Side-chain swaps in a nanobody against a Liberibacter response regulator

The target, a two-component response regulator protein from Liberibacter or one domain of it, has the sequence: MPRLLLIDPSNIIRKVGRKLFSDFGFIAFDFSNLYDARKFFIEEPLPDYIIIDESIEGVLEFIADVRKMPLGANVFIYYLLVEVDFEKMIAGAKAGANSFLLKPFNRETLKFAMKTIPQMQQL

The starting nanobody has the sequence: EVQLVESGGGLVQPGRSLTLSCAASGFVFDLDIVGWYRQAPGKQRELVAAIFEKYTSYADSVKGRFTISRDNAKNSIYLQMNSLRPEDTALYYCAAISLVGGVKEYWGQGTQVTVSS

Folding the sequences together gives this model.
């Protein structure tokens, strides 16, 4: 089962995300901050997917750090935003994000945005 | 190589409508984010409207008056501007971002919109 890490300061977003990704068949982890996420990487292998909120202080450096880690190029990173914003999207992509998700998300928006992932093709 | 060319600007009276068009040329099927920016004299460039996948976003000052749309078959991006105000006077730029093969941003030359009595 693929491993997914959701990092967002909103308790509601983490609760919804954890439920949805678990239902899709991910082994889902969530954190409200980068300190706990970095601590996780000390003890655990890198996840297959990271979804990380753009508003978190130090997020771009965190993404760049993941890309510098062994096998860090294999992590698929979604940069999470509340609205379309060219400058934020460019910054996230340059730091190493592969694509974007908008919040609030639900089952249908996740299926569309992550449609190439086998788990997201389940009914 | 992607080139963006805007058209449809002009001088119009307050309360009237204009439609801006942006024609994208070259091998353009992988524009992931598209939008319109504007810059008034002496002001910073601001986002007017954007499309990412099924999502749209608008500046607060244009919500309810402007509508962005995209026609992939025509490689075109449109901005319908209704109820125009003098404050909408600006140079309007089409912009796009491609994520295929890395981050690439594309900008048009701009088309002038002037709203005046």
């Amino acid at each position: 089962m693929p491993r997914l890490l959701l990092i967002d300061p909103s308790n509601i977003i983490r609760k919804v995300g954890r439920k949805l990704f678990s239902d899709f068949g991910f082994i889902a982890f969530d954190f409200s901050n980068l300190y706990d996420a970095r601590k996780f990487f000390i003890e655990e292998p890198l996840p297959d997917y990271i979804i990380i909120d753009e508003s978190i202080e130090g997020v771009l450096e965190f993404i760049a750090d993941v890309r510098k880690m062994p096998l860090g190029a294999n992590v698929f990173i979604y940069y999470l935003l509340v609205e379309v914003d060219f400058e934020k999207m460019i910054a996230g992509a340059k730091a190493g994000a592969n694509s974007f998700l908008l919040k609030p998300f639900n089952r249908e928006t996740l299926k569309f945005a992550m449609k190439t992932i086998p788990q997201m093709q389940q009914l | 190589e992607v080139q963006l060319v805007e058209s449809g600007g002009g001088l119009v009276q307050p309360g009237r409508s204009l439609t801006l068009s942006c024609a994208a040329s070259g091998f353009v099927f992988d524009l992931d984010i598209v939008g319109w920016y504007r810059q008034a004299p002496g002001k910073q460039r601001e986002l007017v409207a954007a499309i990412f996948e099924k999502y749209t976003s608008y500046a607060d000052s244009v919500k309810g008056r402007f509508t962005i749309s995209r026609d992939n078959a025509k490689n075109s991006i449109y901005l319908q501007m209704n109820s125009l105000r003098p404050e909408d006077t600006a140079l309007y730029y089409c912009a796009a971002i491609s994520l295929v093969g890395g981050v690439k941003e594309y900008w048009g030359q701009g088309t002038q919109v002037t709203v005046s009595s």

The site is a largely nonpolar surface, where the target's helical Phe86, Met89, Ile90 and Ala93 adjoin its strand residues Phe100 and Leu102, with its Val84 and Phe112 also taking part. Numbering is sequential along each chain, not by an antibody scheme, and residues belong to the nanobody unless assigned to the target. All structures and changes in binding come from computation, and none from measurement.

The first mutant, p.Leu99Val in CDR3, leaves predicted affinity about the same and is not kept. Leucine rests against target Phe100, whereas the shorter valine only grazes target Ala93. A smaller nonpolar residue seems tolerable at this stage.

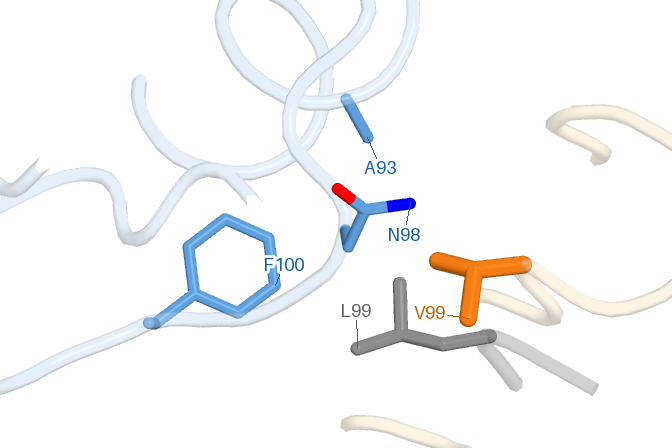
The p.Leu99Val swap, with the old side chain gray, the new one orange and target Ala93, Asn98 and Phe100 blue. In every panel, a dashed line is a polar contact in that particular model; only those that persist from model to model count as bonds in the text.

The CDR3 pair p.Val103Asp/p.Glu105Met is predicted to weaken binding. Both original residues touch target Ile90, and Val103 also meets target Ala93. The mutant cannot be placed reliably; a carboxylate beside this nonpolar patch may be costly, but neither swap is tested alone.

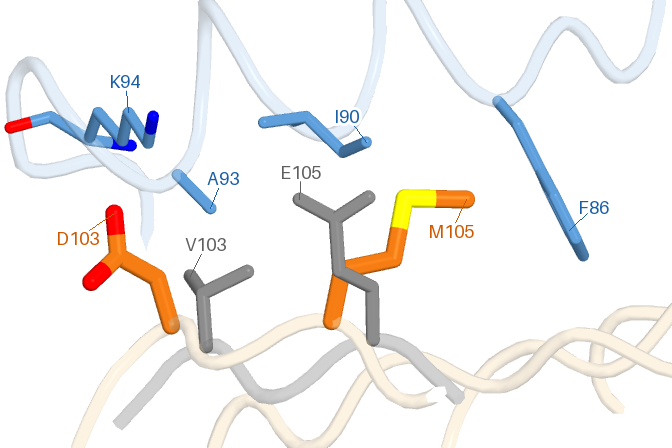
The p.Val103Asp/p.Glu105Met swaps near target Phe86, Ile90, Ala93 and Lys94.

With p.Val103Tyr, predicted affinity is higher, and this mutant becomes the best design so far. Tyrosine keeps valine's contacts with target Ile90 and Ala93 and extends to target Lys94. Its broad ring probably helps by covering more of the helix.

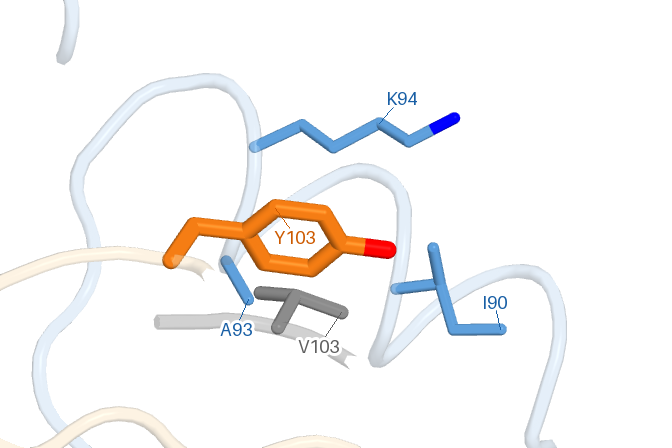
The p.Val103Tyr swap beside target Ile90, Ala93 and Lys94.

In CDR1, p.Ile33Thr is predicted to strengthen binding and is carried forward. Threonine retains isoleucine's packing against target Phe86 and Met89 but gives up target Phe100, which Asp32 now meets. Phe52 also gains target Val84 and Leu102, so the smaller residue may let its neighbours settle closer.

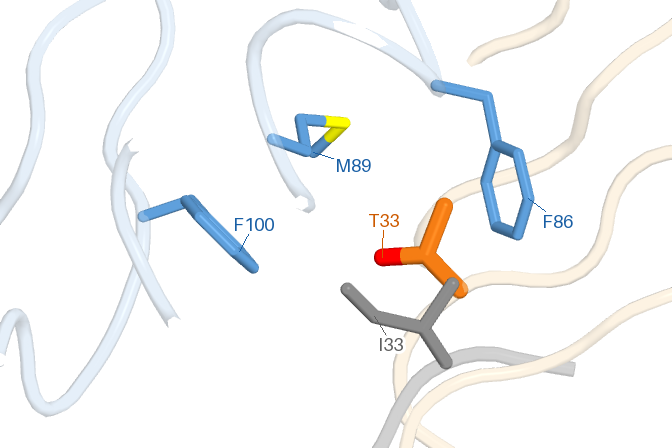
The p.Ile33Thr swap with target Phe86, Met89 and Phe100.

The mutant p.Asp32Asn/p.Glu105Leu is predicted to bind far better, and both swaps join Thr33 and Tyr103 in the best design so far. Asn32 lies against target Phe100 as aspartate did, while Leu105 packs against target Ile90, which glutamate only brushed. Removing two charges from a nonpolar interface plausibly makes burial easier, although the credit cannot be divided.

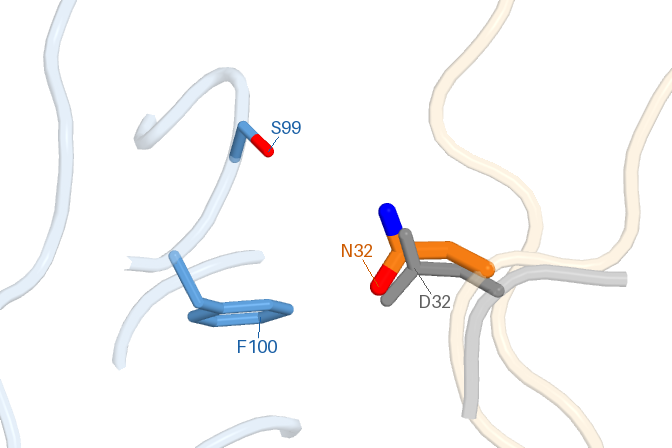
The p.Asp32Asn swap beside target Ser99 and Phe100.

Introducing p.Gly35Leu in CDR1 is predicted to destabilize the complex greatly. Gly35 lies just within reach of target Phe86, and the mutant has no dependable binding arrangement. Leucine probably fills space that the target's ring needs.

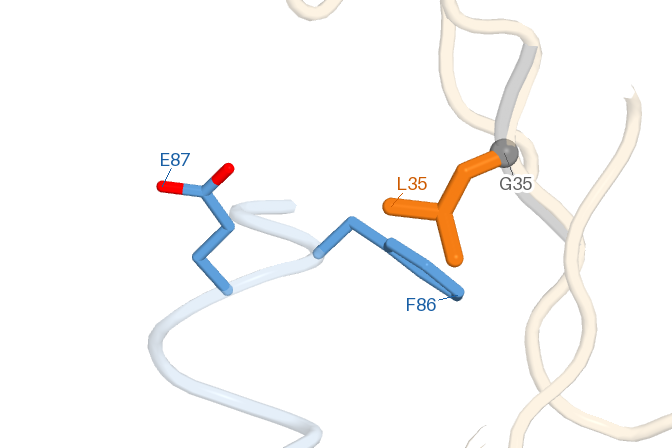
The p.Gly35Leu mutant laid onto the earlier pose, with target Phe86 and Glu87.

The CDR2 swap p.Glu53Val makes little difference to predicted affinity and is not retained. Either side chain contacts target Phe112, which suggests that removing a charge is not useful everywhere.

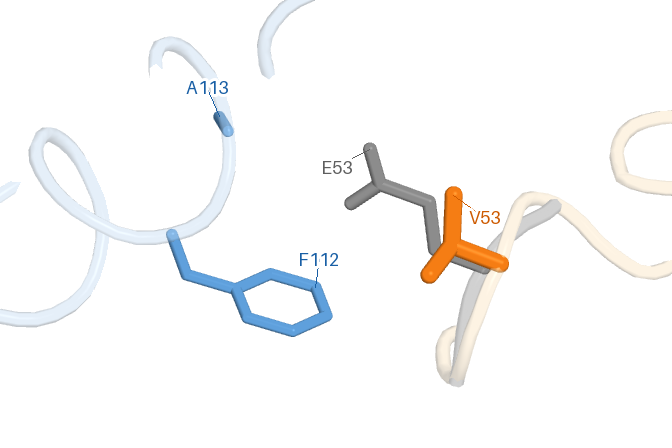
The p.Glu53Val swap near target Phe112 and Ala113.

For p.Tyr55Phe, also in CDR2, predicted binding is essentially unchanged, and tyrosine stays. Both rings lean on target Leu102, so the hydroxyl appears dispensable.

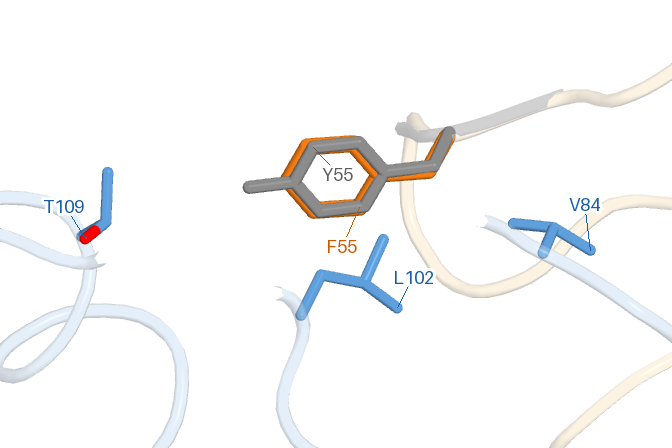
The p.Tyr55Phe swap with target Val84, Leu102 and Thr109.

Combining p.Val34Arg/p.Tyr103Trp gives a much lower predicted affinity. Tryptophan meets target Ala93 and Lys94 as tyrosine does, and position 34 remains marginal to target Phe86. Asn32 loses target Phe100, but other packing is gained, so the contacts do not explain the drop. Arginine might disturb CDR1, though either swap could be responsible.

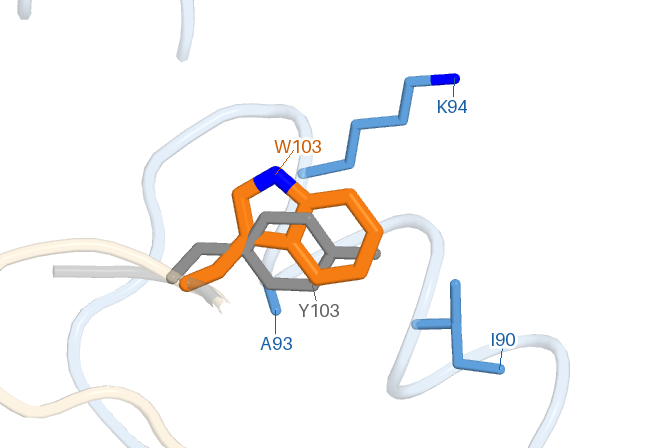
The p.Tyr103Trp swap beside target Ile90, Ala93 and Lys94.

The swap p.Leu99Ser is predicted to weaken binding sharply. In the best design so far, Leu99 spans target Ala93 and Phe100. Serine instead touches target Asn98 and hydrogen-bonds to its backbone, apparently a poor exchange for nonpolar cover across helix and strand.

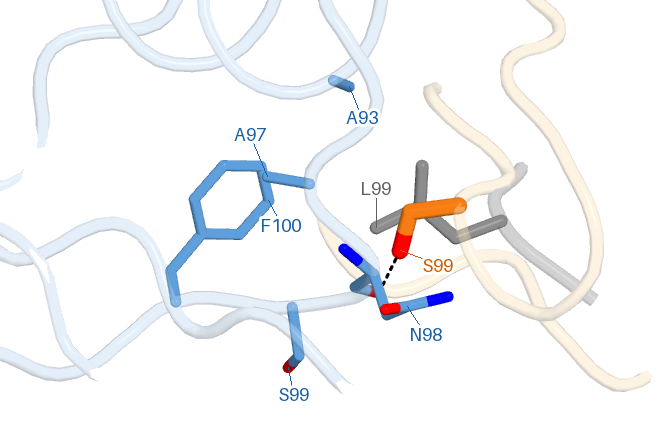
The p.Leu99Ser swap with target Ala93, Asn98 and Phe100.

With p.Ile97Tyr in CDR3, the nanobody is predicted to bind far worse. Isoleucine fits among target Phe86, Met89 and Ile90, in the middle of the interface. The mutant's placement is uncertain, but a long, rigid ring may be too large for this space.

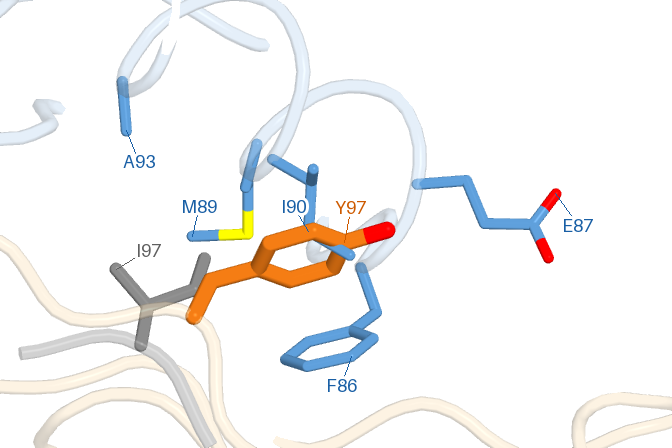
The p.Ile97Tyr mutant laid onto the earlier pose, with target Phe86, Met89 and Ile90.

After p.Leu105Phe, predicted affinity is much lower. Phenylalanine keeps leucine's contact with target Ile90 and adds target Phe86, so lost packing does not account for the result. The flat ring may fit less comfortably than a branched aliphatic chain.

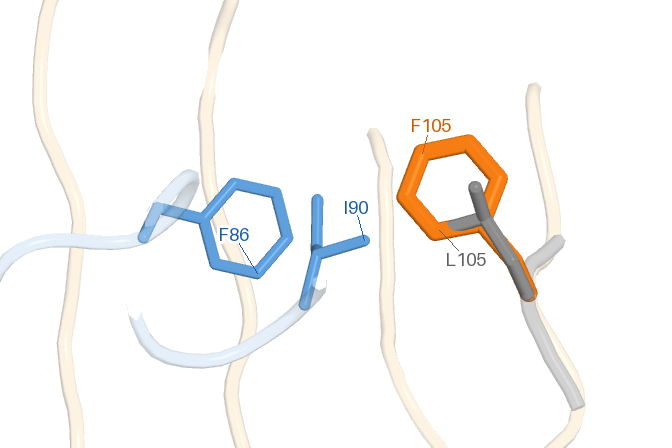
The p.Leu105Phe swap beside target Phe86 and Ile90.

The pair p.Asn32Asp/p.Phe52Tyr is predicted to destabilize the complex severely. In CDR2, Tyr52 preserves phenylalanine's packing against target Met89 and Phe100, adds target Val84, and hydrogen-bonds to the target's Ser99 and Phe100 backbone. Position 32, however, loses its hold on target Phe100. The restored charge, the cost of burying a hydroxyl, or both may outweigh the new bonds.

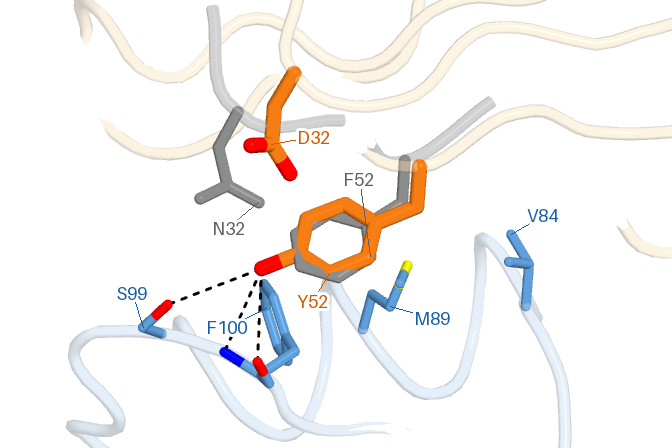
The p.Asn32Asp/p.Phe52Tyr swaps with target Val84, Met89, Ser99 and Phe100.

The mutant p.Tyr55Gly is predicted to bind much worse. Packing against target Leu102 disappears, as do hydrogen bonds from Tyr37 to target Glu87 and from Ser57 to the backbone of target Val84, although other contacts form. Since phenylalanine is tolerated here, the ring probably helps to seat this part of the nanobody.

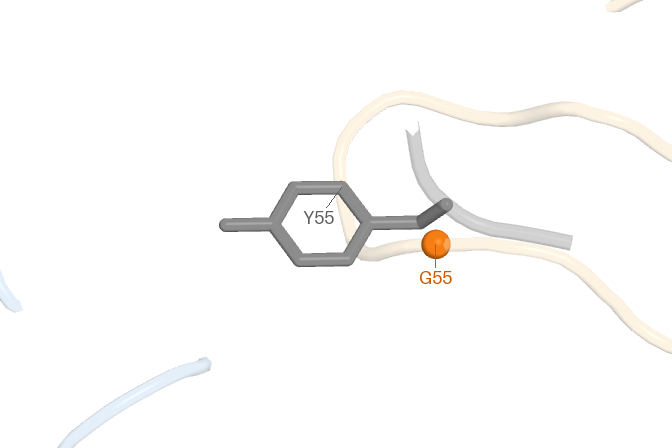
The p.Tyr55Gly swap, with the old binder laid onto the new pose and no target residue close enough to draw.

For p.Gly35Ile, predicted affinity is far lower. Glycine's glancing contact with target Phe86 gives way to a complex that cannot be modelled with confidence. As with leucine, crowding is the likely cause.

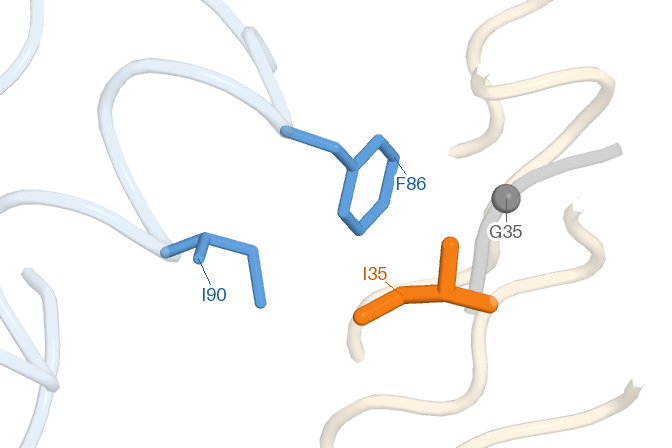
The p.Gly35Ile swap near target Phe86 and Ile90.

Making the swap p.Leu99Lys is predicted to weaken binding greatly. Lysine finds no lasting partner in place of target Ala93 and Phe100, and the hydrogen bonds from Tyr37 and Ser57 are lost. Taken with serine and the earlier valine, this suggests that nonpolar character matters more than length, although valine was tried in a different background.

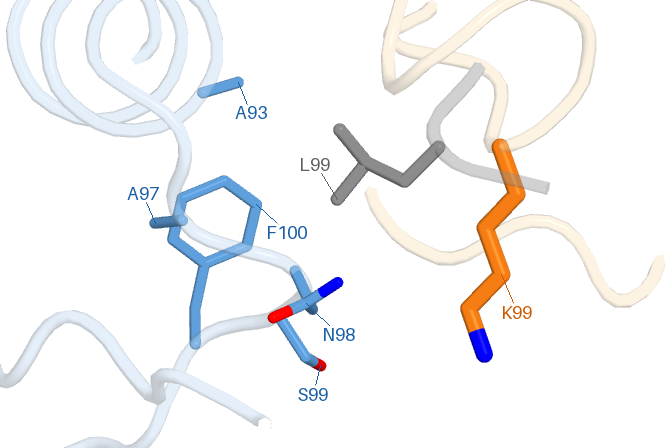
The p.Leu99Lys swap with target Ala93, Asn98 and Phe100.

Together, p.Gly35Phe/p.Ala50Trp are predicted to destabilize the complex markedly. Both small residues skim target Phe86, and Ala50 also skims target Val84. No reliable arrangement emerges with two large rings in their place. This fits crowding at position 35, but says little about position 50 alone.

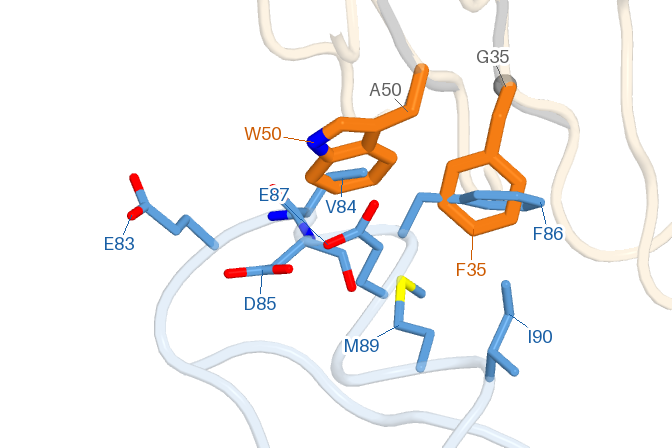
The p.Gly35Phe/p.Ala50Trp mutant laid onto the earlier pose, with target Val84, Phe86 and their neighbours.

The mutant p.Val34Ala/p.Tyr103Asn has a far lower predicted affinity. Asn103 keeps target Ala93 and hydrogen-bonds to the backbone of target Ala97, but loses tyrosine's contact with target Lys94. Position 34 still hardly reaches target Phe86. Reduced cover of the helix or poorer support within the nanobody could each contribute.

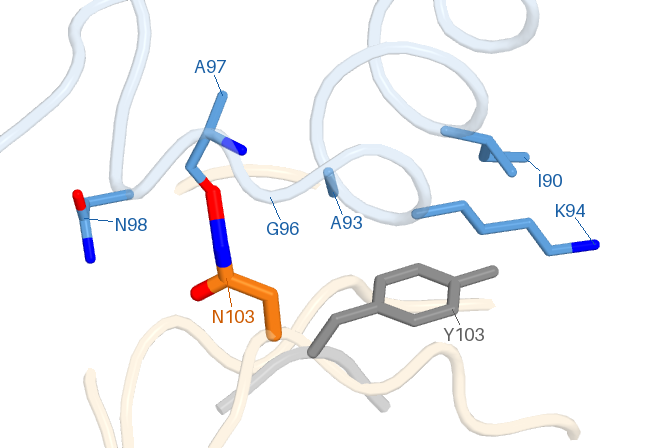
The p.Tyr103Asn swap with target Ile90, Ala93, Lys94 and Ala97.

The best design overall carries p.Asp32Asn/p.Ile33Thr/p.Val103Tyr/p.Glu105Leu. Its interface is modelled with confidence, and it is predicted to bind far better than the starting nanobody.

Its sequence is: EVQLVESGGGLVQPGRSLTLSCAASGFVFDLNTVGWYRQAPGKQRELVAAIFEKYTSYADSVKGRFTISRDNAKNSIYLQMNSLRPEDTALYYCAAISLVGGYKLYWGQGTQVTVSS

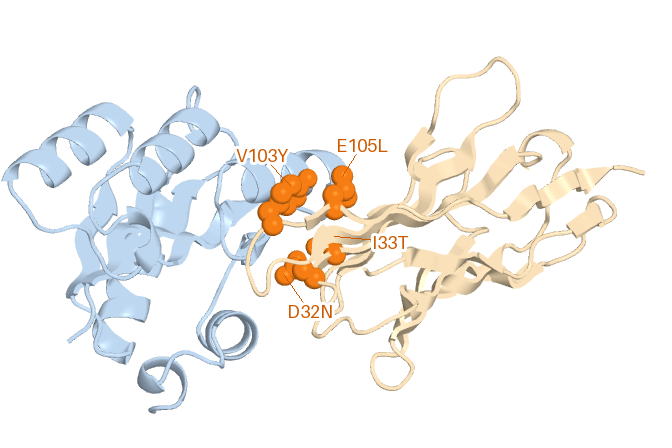
The final complex, with the target pale blue, the binder pale orange and side chains that differ from the start as orange spheres.

The predictions favor a closely fitted, mostly uncharged surface over the target's Phe86, Met89, Ile90 and Phe100. Thr33, Tyr37, Leu47, Ala95 and Ile97 surround target Phe86, with Gly35 apparently leaving room for its ring. CDR3 does best with aliphatic residues at 97, 99 and 105 and tyrosine at 103, while neutral Asn32 and aromatic Phe52 cover target Phe100. Position 55 accepts either tyrosine or phenylalanine against target Leu102, position 53 accepts glutamate or valine, and Tyr37 and Ser57 supply hydrogen bonds.

The same predictions argue against bulk at 35, aromatic rings at 97 or 105, polar or charged residues at 99, and removal of the ring at 55. Aspartate at 32 or 103 and swaps at Val34 also look unfavorable, on the weaker evidence of paired changes. On this target, a new hydrogen bond appears to be a poor substitute for nonpolar packing that already fits.